This document is about a binder for p2-like protein prophage tail protein X-like protein.

Target sequence: MAGSAVSYRSKEGDTVDEIVWRHYGSHVAGALETVLEANPGLADHGPFLPLGTLVQLPEIEVPKEAETVSLWD

Starting binder, a nanobody, with residues counted in order along the chain: QVQLQESGGGLVQAGGSLRLSCAASERSSSILRLGWFRQAPGREREFLAQIIVLTDYTYYAESVKDRTTISRDNAKNTVYLEMNNLNADDTGIYFCAAKVPRSGGLYSYGPYWGQGTQVTVSS

Predicted starting complex, target first:
């Protein structure tokens, strides 16, 4: 399981790509684009999100073999 | 570097429960994920559960999902494992593990492993 549908409230200094990486792990294809699509206007904040920004992190399906590798490799 | 220290192992009766703790030595920035594994004699190390530190989202191995809970206390940098309805197949050394972010890129270090704590289930 590469990820699941949760919400995350940003902290000072968070960036979208770092949040995506921290939640989904390494190299889930299309994860950044999927998150941006699920969060209209998120990219408009520049590199750092305002404190307390709500970010939806949708579930992204990947093959189970890739899921195992990405979690603890 | 992070150092991990497990506690709470010991002898448990079949049908009983275990509650393990793992303290992380680092108080500074983030750990990406924390997890629990175990290893029985003659078997390979087996994933049990993990928690994504950013979101507290949890994952469980299917074989133990119905009786296992992972949780953490951010203030204490501690992750917990609870497992109920133990049987002899649950005997083994239980290990805490962490993956830690690397600065300067979206890449991580680890897994870092604790020393392990022995759990023995008697019938």
């Amino acid at each position: 399981m590469a990820g699941s549908a949760v919400s995350y409230r940003s902290k000072e200094g968070d960036t979208v790509d770092e949040i995506v990486w921290r939640h989904y792990g390494s190299h889930v294809a299309g994860a950044l684009e999927t998150v941006l699509e699920a969060n209209p206007g998120l990219a408009d904040h520049g590199p750092f999100l305002p404190l307390g920004t709500l970010v939806q992190l949708p579930e992204i399906e990947v093959p189970k073999e890739a899921e195992t590798v990405s979690l603890w490799d | 570097q992070v150092q991990l220290q497990e506690s709470g192992g010991g002898l448990v009766q079949a049908g009983g429960s275990l509650r393990l703790s793992c303290a992380a030595s680092e108080r500074s920035s983030s750990i990406l994920r924390l997890g629990w594994f175990r290893q029985a004699p003659g078997r390979e190390r087996e994933f049990l559960a993990q928690i994504i530190v950013l979101t507290d989202y949890t994952y469980y191995a299917e074989s133990v999902k119905d009786r296992t809970t992972i949780s953490r206390d951010n203030a204490k940098n501690t992750v917990y494992l609870e497992m109920n309805n133990l049987n002899a197949d649950d005997t083994g050394i239980y290990f805490c593990a962490a993956k830690v972010p690397r600065s300067g890129g979206l890449y991580s270090y680890g897994p870092y492993w604790g020393q392990g704590t022995q759990v023995t289930v008697s019938s």

All structures and binding outcomes here are computed predictions; none has been measured in a laboratory.

Q: In trial 1, K99R and P111V are made together in the starting design, which is the best design so far. Is the binder a worse binder after K99R and P111V than before?

A: No, it is predicted to bind better, by a plain margin, and it becomes the best design so far. Both residues sit in CDR3, and both Lys99 and Pro111 lie against the target's Trp72. Arg99 and Val111 keep that contact, and the side chain of Arg99 adds a hydrogen bond to the backbone of the target's Leu71. The binder also settles a little differently. Its Arg33 side chain gains hydrogen bonds to the backbone of the target's His23 and Tyr24 but leaves Leu71, and its Phe37 reaches Val69. Meanwhile Phe47 leaves Trp72 and Leu106 leaves Trp21. Arginine keeps lysine's positive charge and has more hydrogen-bonding groups, which may help, but the trial does not separate the two substitutions.

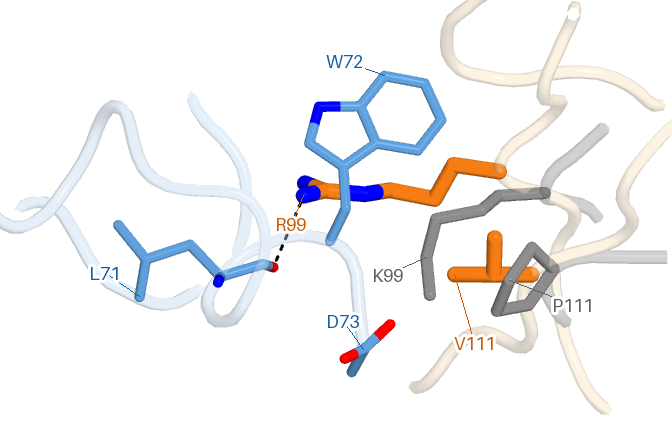
K99R and P111V, with the old side chains in gray, the new ones in orange and the target's Leu71, Trp72 and Asp73 in blue. In every panel, a dashed line is a polar contact in that particular model; only those that persist from model to model count as bonds in the text.

Q: Trial 2 makes S29D in the best design so far. Tell me what S29D does to affinity for the target.

A: It leaves predicted affinity about unchanged, so the best design so far stays as it is. Ser29, in CDR1, sits at the edge of the interface and only just comes near the target's Arg22. Asp29 makes no lasting contact at all. An acidic side chain could in principle attract the basic Arg22, but the model shows no such pairing, which fits the flat result.

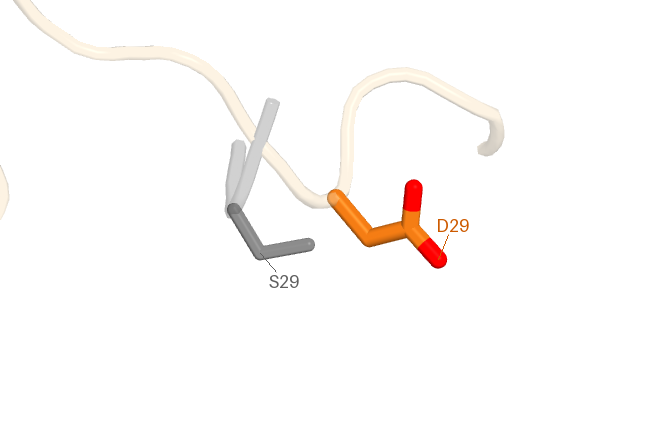
S29D, with no target residue close enough to be drawn.

Q: Trial 3 makes Y57N. If Y57N went into the binder, would the complex with the target be more or less stable?

A: Less stable, by a plain margin in the prediction, so Y57N is not carried forward. In CDR2, Tyr57 rests against the target's Val6, His23 and Glu59 and hydrogen-bonds with Glu59. Asn57 still touches Val6 and His23, but both contacts with Glu59 disappear. Elsewhere, the binder's Tyr109 loses the hydrogen bond from its side chain to the backbone of the target's Leu71. Asparagine is smaller and has no aromatic ring, so it probably covers less of the target here.

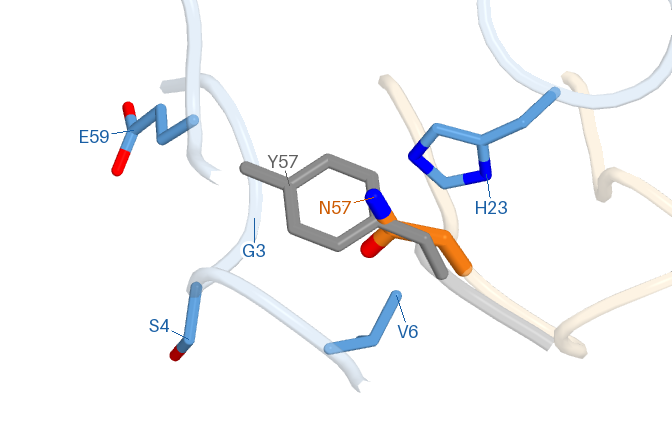
Y57N, with the target's Gly3, Ser4, Val6, His23 and Glu59.

Q: Trial 4 pairs G35S with L54V. Does the G35S, L54V variant show enhanced affinity over the best design so far?

A: No, its predicted affinity is much diminished, and the best design so far stands. Gly35, in CDR1, lies at the fringe of the target's Trp72. Leu54, in CDR2, is more deeply involved, resting on the target's Tyr8, Ile19 and Arg22. For the variant, the modelling finds no placement on the target it can trust, so there are no new contacts to compare. Valine is shorter than leucine and may fill the space beside Tyr8 and Ile19 less well. Still, the two substitutions come together, and the loss cannot be assigned to either.

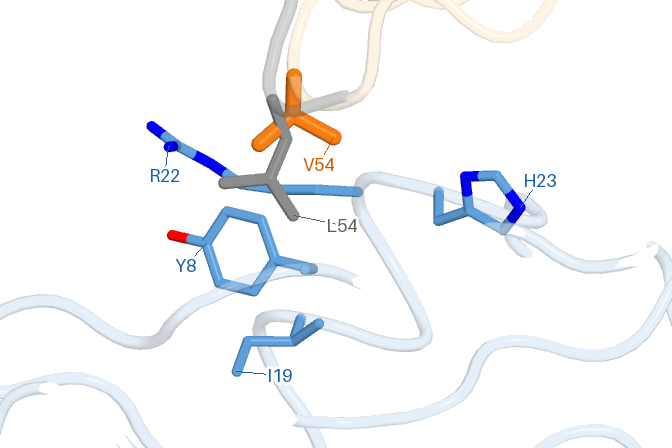
L54V, with the target's Tyr8, Ile19, Arg22 and His23.

Q: Trial 5 pairs T55E with R99K. I'd be very thankful if you could tell me whether the T55E, R99K variant loses or gains affinity relative to the best design so far.

A: It loses affinity, by a large margin in the prediction, and is set aside. Thr55, in CDR2, packs against the target's Val6 and His23 and hydrogen-bonds with His23. Arg99, in CDR3, lies on Trp72 and bonds through its side chain to the backbone of Leu71. Once both are replaced, the model no longer gives a dependable docked arrangement. Glutamate is larger than threonine and brings a negative charge next to nonpolar Val6, a likely poor match. Lys99 was already present in the starting design, but this pair does not show how much each substitution contributes.

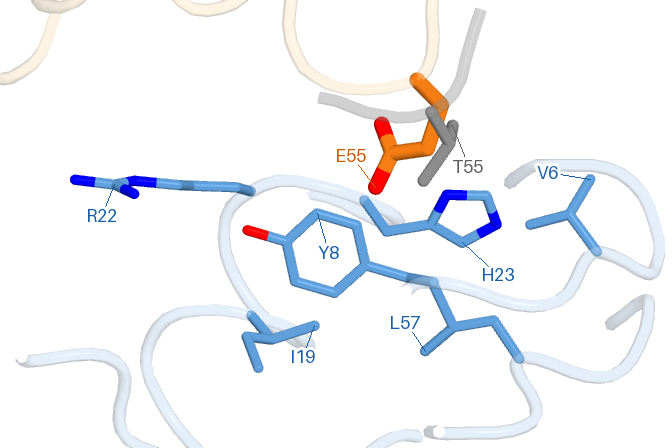
T55E, with the target's Val6, Tyr8, Ile19, Arg22, His23 and Leu57.

Q: Trial 6 makes Y107I. Would the Y107I variant outcompete the best design so far for the target?

A: No, plausibly it would lose: predicted binding is plainly worse, and the best design so far is kept. Tyr107, in CDR3, packs on the target's Asp17 and Trp21, hydrogen-bonds with Asp17, and makes a further hydrogen bond from its own backbone to Trp21. Ile107 has none of these and merely grazes Ser26. The binder shifts on the target, and its Tyr109 loses its hydrogen bond to the backbone of Leu71. Isoleucine has neither an aromatic ring nor a side-chain hydrogen-bonding group, so it is probably a poor stand-in for tyrosine.

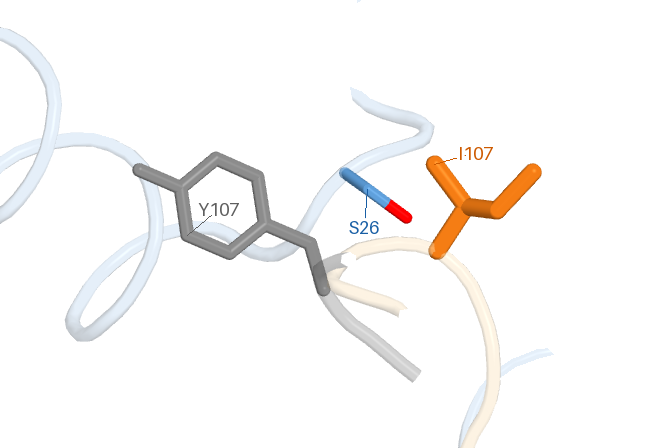
Y107I, with the old binder laid onto the new pose and the target's Ser26 drawn.

Q: Trial 7 makes L54T. Is the binder a worse binder after L54T than the best design so far is?

A: Yes, it is predicted to bind far worse, so Leu54 remains. This CDR2 leucine rests on the target's Tyr8, Ile19 and Arg22. With Thr54, the model cannot place the binder with any assurance. Threonine is shorter and more polar than leucine, so it likely suits the nonpolar part of this site less well. Here the substitution is made alone, so the predicted loss belongs to position 54 itself.

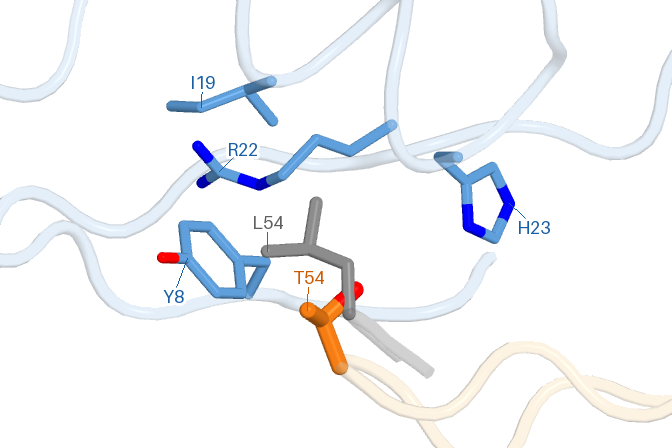
L54T, with the target's Tyr8, Ile19, Arg22 and His23.

Q: Trial 8 makes R33V. Tell me what R33V does to affinity for the target.

A: It raises predicted affinity, by a plain margin, and the variant becomes the best design so far. Arg33, in CDR1, packs on the target's Trp72 and hydrogen-bonds through its side chain to the backbone of His23 and Tyr24. Val33 gives up those bonds but stays on Trp72. Around it, the binder's Phe47 now packs on Val69, and the side chain of Tyr59 gains hydrogen bonds to the backbone of Pro63 and Glu65. In exchange, Phe37 leaves Val69 and Tyr57 leaves Val6. Perhaps a small nonpolar side chain suits the face of Trp72 better than a charged one that must give up water to sit there.

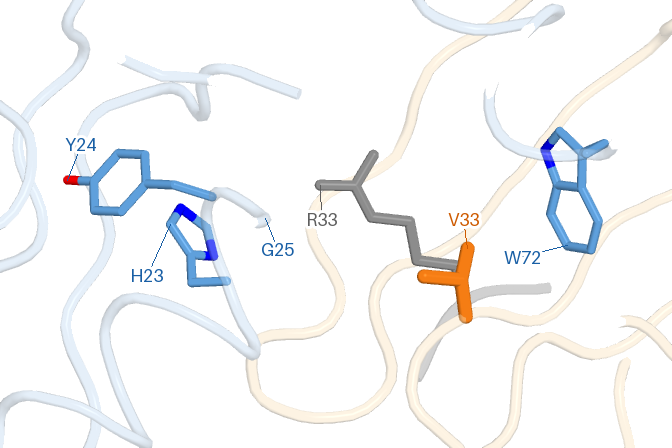
R33V, with the target's His23, Tyr24, Gly25 and Trp72.

Q: Trial 9 makes R99P. If R99P went into the binder, would the complex with the target be more or less stable?

A: Less stable, and by a large margin in the prediction, so Arg99 stays. In the best design so far, this CDR3 residue packs on the target's Leu71 and Trp72. With Pro99, no docked position emerges that can be relied on. Proline is shorter than arginine, uncharged and rigid, so it probably cannot cover the same two residues. As a lone substitution, this ties the predicted loss to position 99.

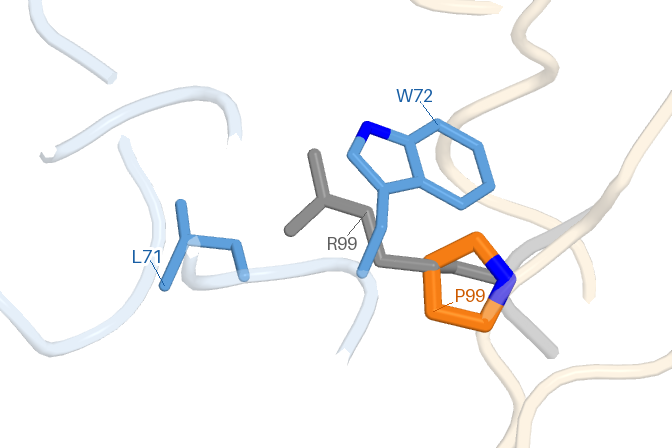
R99P, with the variant laid onto the earlier design's pose and the target's Leu71 and Trp72 drawn.

Q: Trial 10 pairs R99V with Y109F. Does the R99V, Y109F variant show enhanced affinity over the best design so far?

A: No, the prediction is greatly diminished affinity, and neither substitution is kept. Both positions are in CDR3. Arg99 packs on the target's Leu71 and Trp72, while Tyr109 packs on Leu71 and hydrogen-bonds through its side chain to the backbone there. The variant yields no trustworthy complex. Phenylalanine lacks tyrosine's hydroxyl group, so it cannot make that side-chain hydrogen bond. How much of the fall comes from this, and how much from replacing Arg99, remains unresolved.

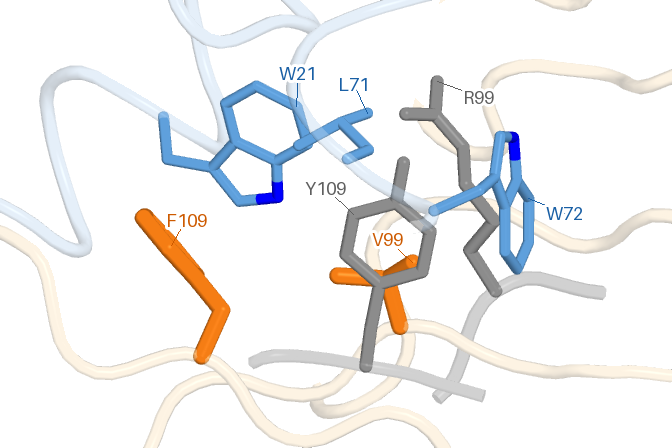
R99V and Y109F, with the target's Trp21, Leu71 and Trp72.

Q: Trial 11 pairs Y107P with V111A. I'd be very thankful if you could tell me whether the Y107P, V111A variant loses or gains affinity relative to the best design so far.

A: It loses affinity, heavily so in the prediction, and the best design so far is unchanged. In CDR3, Tyr107 packs on the target's Trp21 and Val111 packs on Trp72. After the change, the model offers no binding arrangement firm enough to read. Both new side chains are smaller, so they may leave the two tryptophans less covered. The trial cannot say which one matters more.

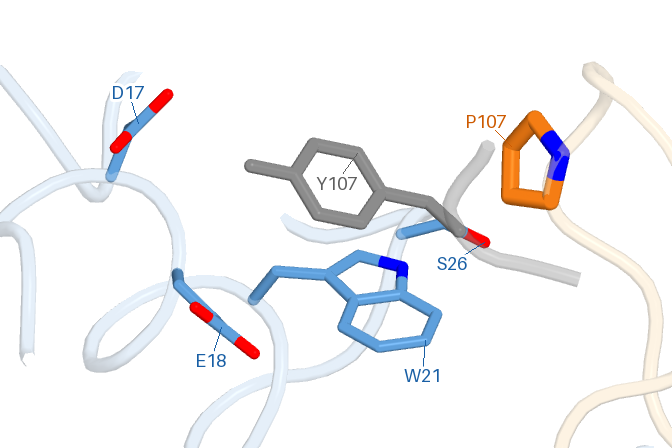
Y107P, with the target's Asp17, Glu18, Trp21 and Ser26.

Q: Trial 12 pairs S29D with Y57W. Would the S29D, Y57W variant outcompete the best design so far for the target?

A: Yes, plausibly it would: predicted binding is plainly better, and this becomes the best design so far. In CDR2, Tyr57 packs on the target's His23, and Trp57 packs on both His23 and Pro63. In CDR1, Ser29 has no lasting contact, whereas Asp29 makes a hydrogen bond from its backbone to Arg22. Tryptophan's larger aromatic surface may account for the added contact with Pro63. S29D alone made little difference in trial 2, which hints that Y57W matters more, but that test used an earlier design and does not settle the question.

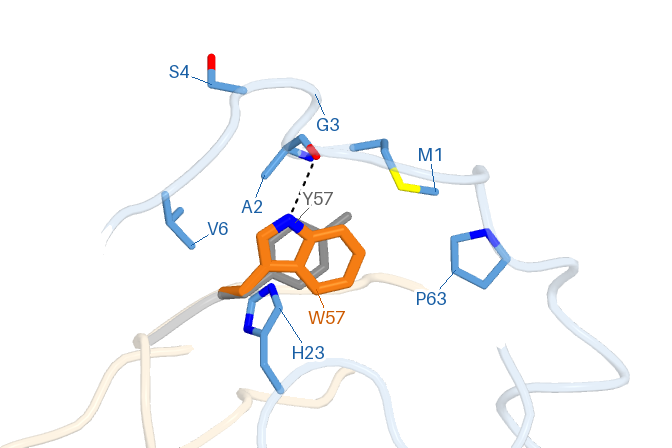
Y57W, with the target's Met1, Ala2, Gly3, Ser4, Val6, His23 and Pro63.

Q: Trial 13 pairs T55L with S108V. Is the binder a worse binder after T55L and S108V than the best design so far is?

A: Yes, it is predicted to bind far worse, and both substitutions are dropped. Thr55, in CDR2, packs on the target's Val6 and His23 and hydrogen-bonds with His23. Ser108, in CDR3, has only a marginal contact with Trp21. The variant's position on the target cannot be modelled with confidence. Leucine has no side-chain group able to hydrogen-bond with His23, which may be part of the problem, though S108V could also contribute.

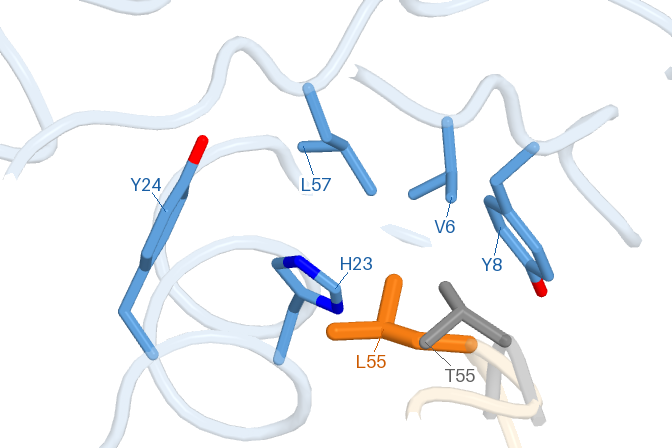
T55L, with the variant laid onto the earlier design's pose and the target's Val6, Tyr8, His23, Tyr24 and Leu57 drawn.

Q: Trial 14 pairs L32Y with Y59S. Tell me what L32Y and Y59S do to affinity for the target.

A: Together they lower predicted affinity by a large margin, so the best design so far holds. Leu32, in CDR1, packs on the target's Trp21 and Arg22. Tyr59, in CDR2, packs on Pro63, Glu65 and Thr68, and its side chain hydrogen-bonds to the backbone of Pro63 and Glu65. No reliable complex is predicted for the variant. Serine is far smaller than tyrosine and probably cannot span the same patch. L32Y changes a contacting residue too, so the blame stays shared.

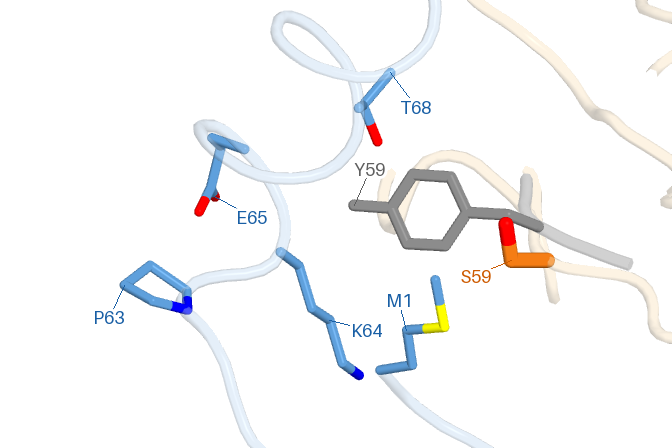
Y59S, with the target's Met1, Pro63, Lys64, Glu65 and Thr68.

Q: Trial 15 makes L54F. If L54F went into the binder, would the complex with the target be more or less stable?

A: Much less stable, according to the prediction, and Leu54 is retained. Leu54 rests on the target's Tyr8, Ile19 and Arg22. Phe54 keeps Tyr8 and Arg22, loses Ile19 and picks up His23, while the binder's Tyr59 gains a contact with Val62. These contacts alone do not explain so large a fall. One possibility is that the bulkier aromatic ring fits poorly in a space that suits leucine.

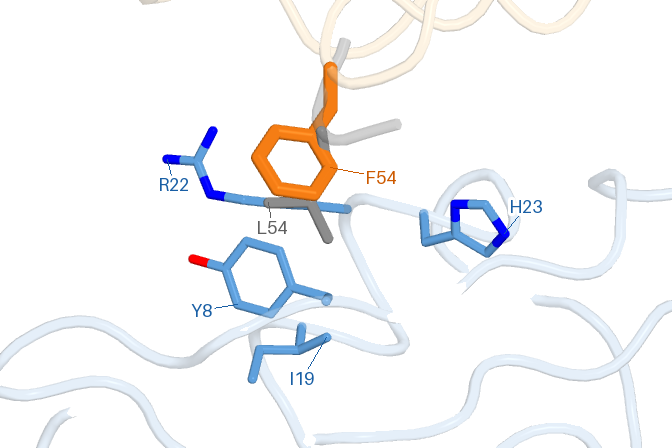
L54F, with the target's Tyr8, Ile19, Arg22 and His23.

Q: Trial 16 pairs W57Y with R99L. Does the W57Y, R99L variant show enhanced affinity over the best design so far?

A: No, its affinity is predicted to be far lower, and neither substitution is carried forward. Trp57 packs on the target's His23 and Pro63. Tyr57 trades Pro63 for Val6 and a hydrogen bond with Glu59. Leu99 still packs on Leu71 and Trp72, just as Arg99 does, and the binder's Tyr109 gains packing on Leu71. Lost are the contact of Phe47 with Val69 and the hydrogen bond from the binder's Glu62 backbone to the target's Glu65. Leucine lacks arginine's charge and hydrogen-bonding groups, which may matter, but the contacts do not fully explain the size of the drop or divide it between the two.

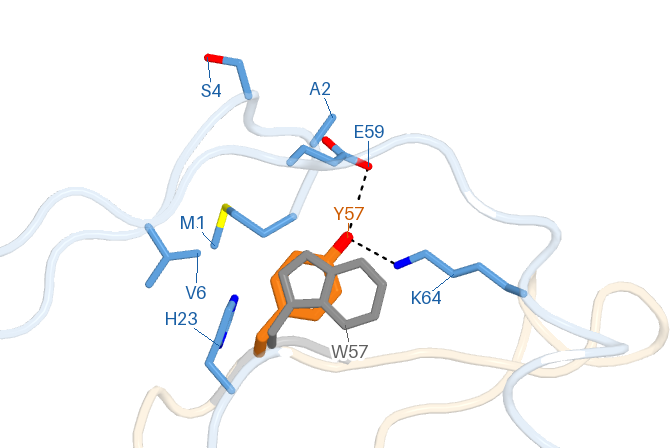
W57Y, with the target's Met1, Ala2, Ser4, Val6, His23, Glu59 and Lys64.

Q: Trial 17 pairs Y59K with Y109W. I'd be very thankful if you could tell me whether the Y59K, Y109W variant loses or gains affinity relative to the best design so far.

A: It loses affinity, by a large predicted margin, and is not kept. Lys59 forms a salt bridge with the target's Glu67 but gives up Tyr59's packing on Pro63, Glu65 and Thr68 and its hydrogen bonds to the backbone of Pro63 and Glu65. Trp109 loses Tyr109's hydrogen bond to the backbone of Leu71 and has only faint contacts nearby. The binder's Tyr107 gains packing on Glu18 and a hydrogen bond from its backbone to Trp21, while Phe47 leaves Val69 and the Glu62 backbone loses its bond to Glu65. A single salt bridge, partly exposed to water as such pairs often are, may not repay these losses. The share of each substitution is unknown.

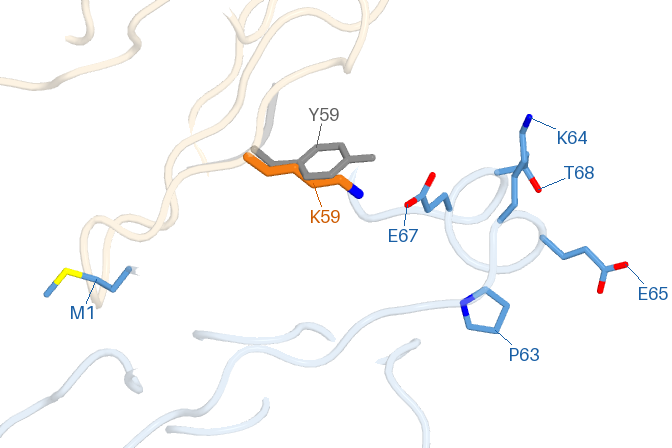
Y59K, with the target's Met1, Pro63, Lys64, Glu65, Glu67 and Thr68.

Q: Trial 18 pairs T55W with Y59M. Would the T55W, Y59M variant outcompete the best design so far for the target?

A: No, plausibly it would lose, and by a wide margin in the prediction, so the best design so far is unchanged. Thr55 packs on the target's Val6 and His23 and hydrogen-bonds with His23, while Tyr59 packs on and hydrogen-bonds around Pro63 and Glu65. With both replaced, the model reaches no convincing docked state. Tryptophan is much larger than threonine and may not fit in its place. Methionine also lacks the hydroxyl group of tyrosine, so either substitution could be harmful.

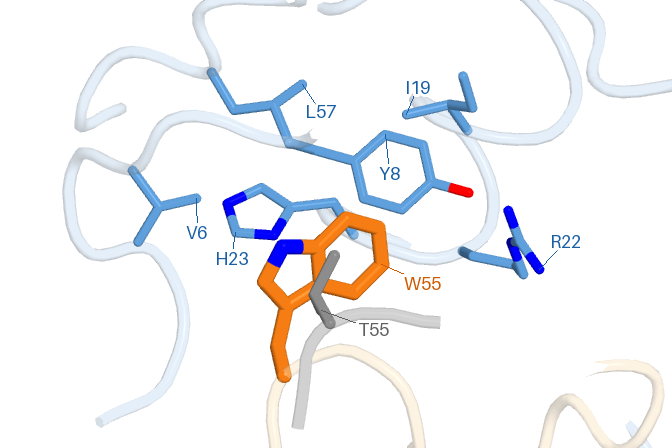
T55W, with the target's Val6, Tyr8, Ile19, Arg22, His23 and Leu57.

Q: Which design is the overall best, and how does it compare with the starting one?

A: It is the design from trial 12, carrying S29D, R33V, Y57W, K99R and P111V. It is predicted to bind far better than the starting design, though its modelled interface earns only moderate confidence.

Best binder sequence: QVQLQESGGGLVQAGGSLRLSCAASERSDSILVLGWFRQAPGREREFLAQIIVLTDWTYYAESVKDRTTISRDNAKNTVYLEMNNLNADDTGIYFCAARVPRSGGLYSYGVYWGQGTQVTVSS

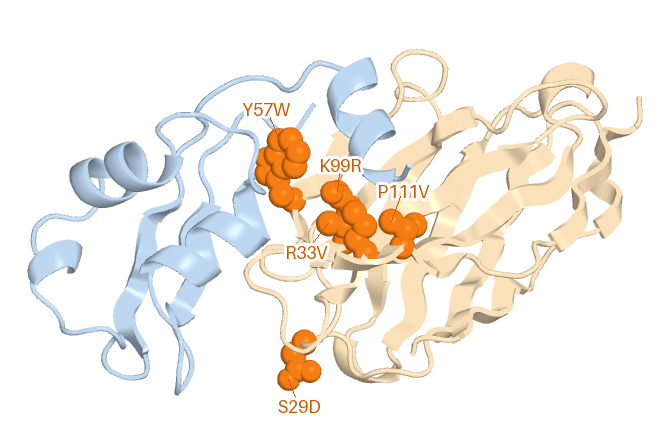
The whole final complex, with the target in pale blue, the binder in pale orange and the side chains that differ from the start as orange spheres.

Q: What does this target want from a binder?

A: The predictions favor a largely nonpolar and aromatic surface built around the target's Trp21 and Trp72, with well-placed hydrogen bonds at its edges. Position 54 has the clearest demand: leucine, against Tyr8, Ile19 and Arg22. Threonine and phenylalanine each fare far worse there alone, and valine does so in a pair. Position 33 favors small, nonpolar valine on Trp72 over arginine.

At position 99, arginine is the favored choice beside Leu71 and Trp72. Proline fails alone, while valine, leucine and a return to lysine fail only in pairs. Position 107 favors tyrosine near Asp17 and Trp21, since isoleucine alone is worse. Position 57 favors a large aromatic residue near His23: asparagine alone is worse, and tryptophan appears in the best design, though its gain came alongside S29D.

Other lessons are more tentative, because the substitutions were tested only in pairs. They favor keeping Thr55 by His23, Tyr59 by Pro63 and Glu65, Tyr109 by Leu71, and Leu32 by Trp21. Valine at 111 looks suitable against Trp72. What the predictions advise against is resizing Leu54, shortening Arg99 to proline, or giving up the aromatic side chains at 57 and 107 for small or purely aliphatic ones.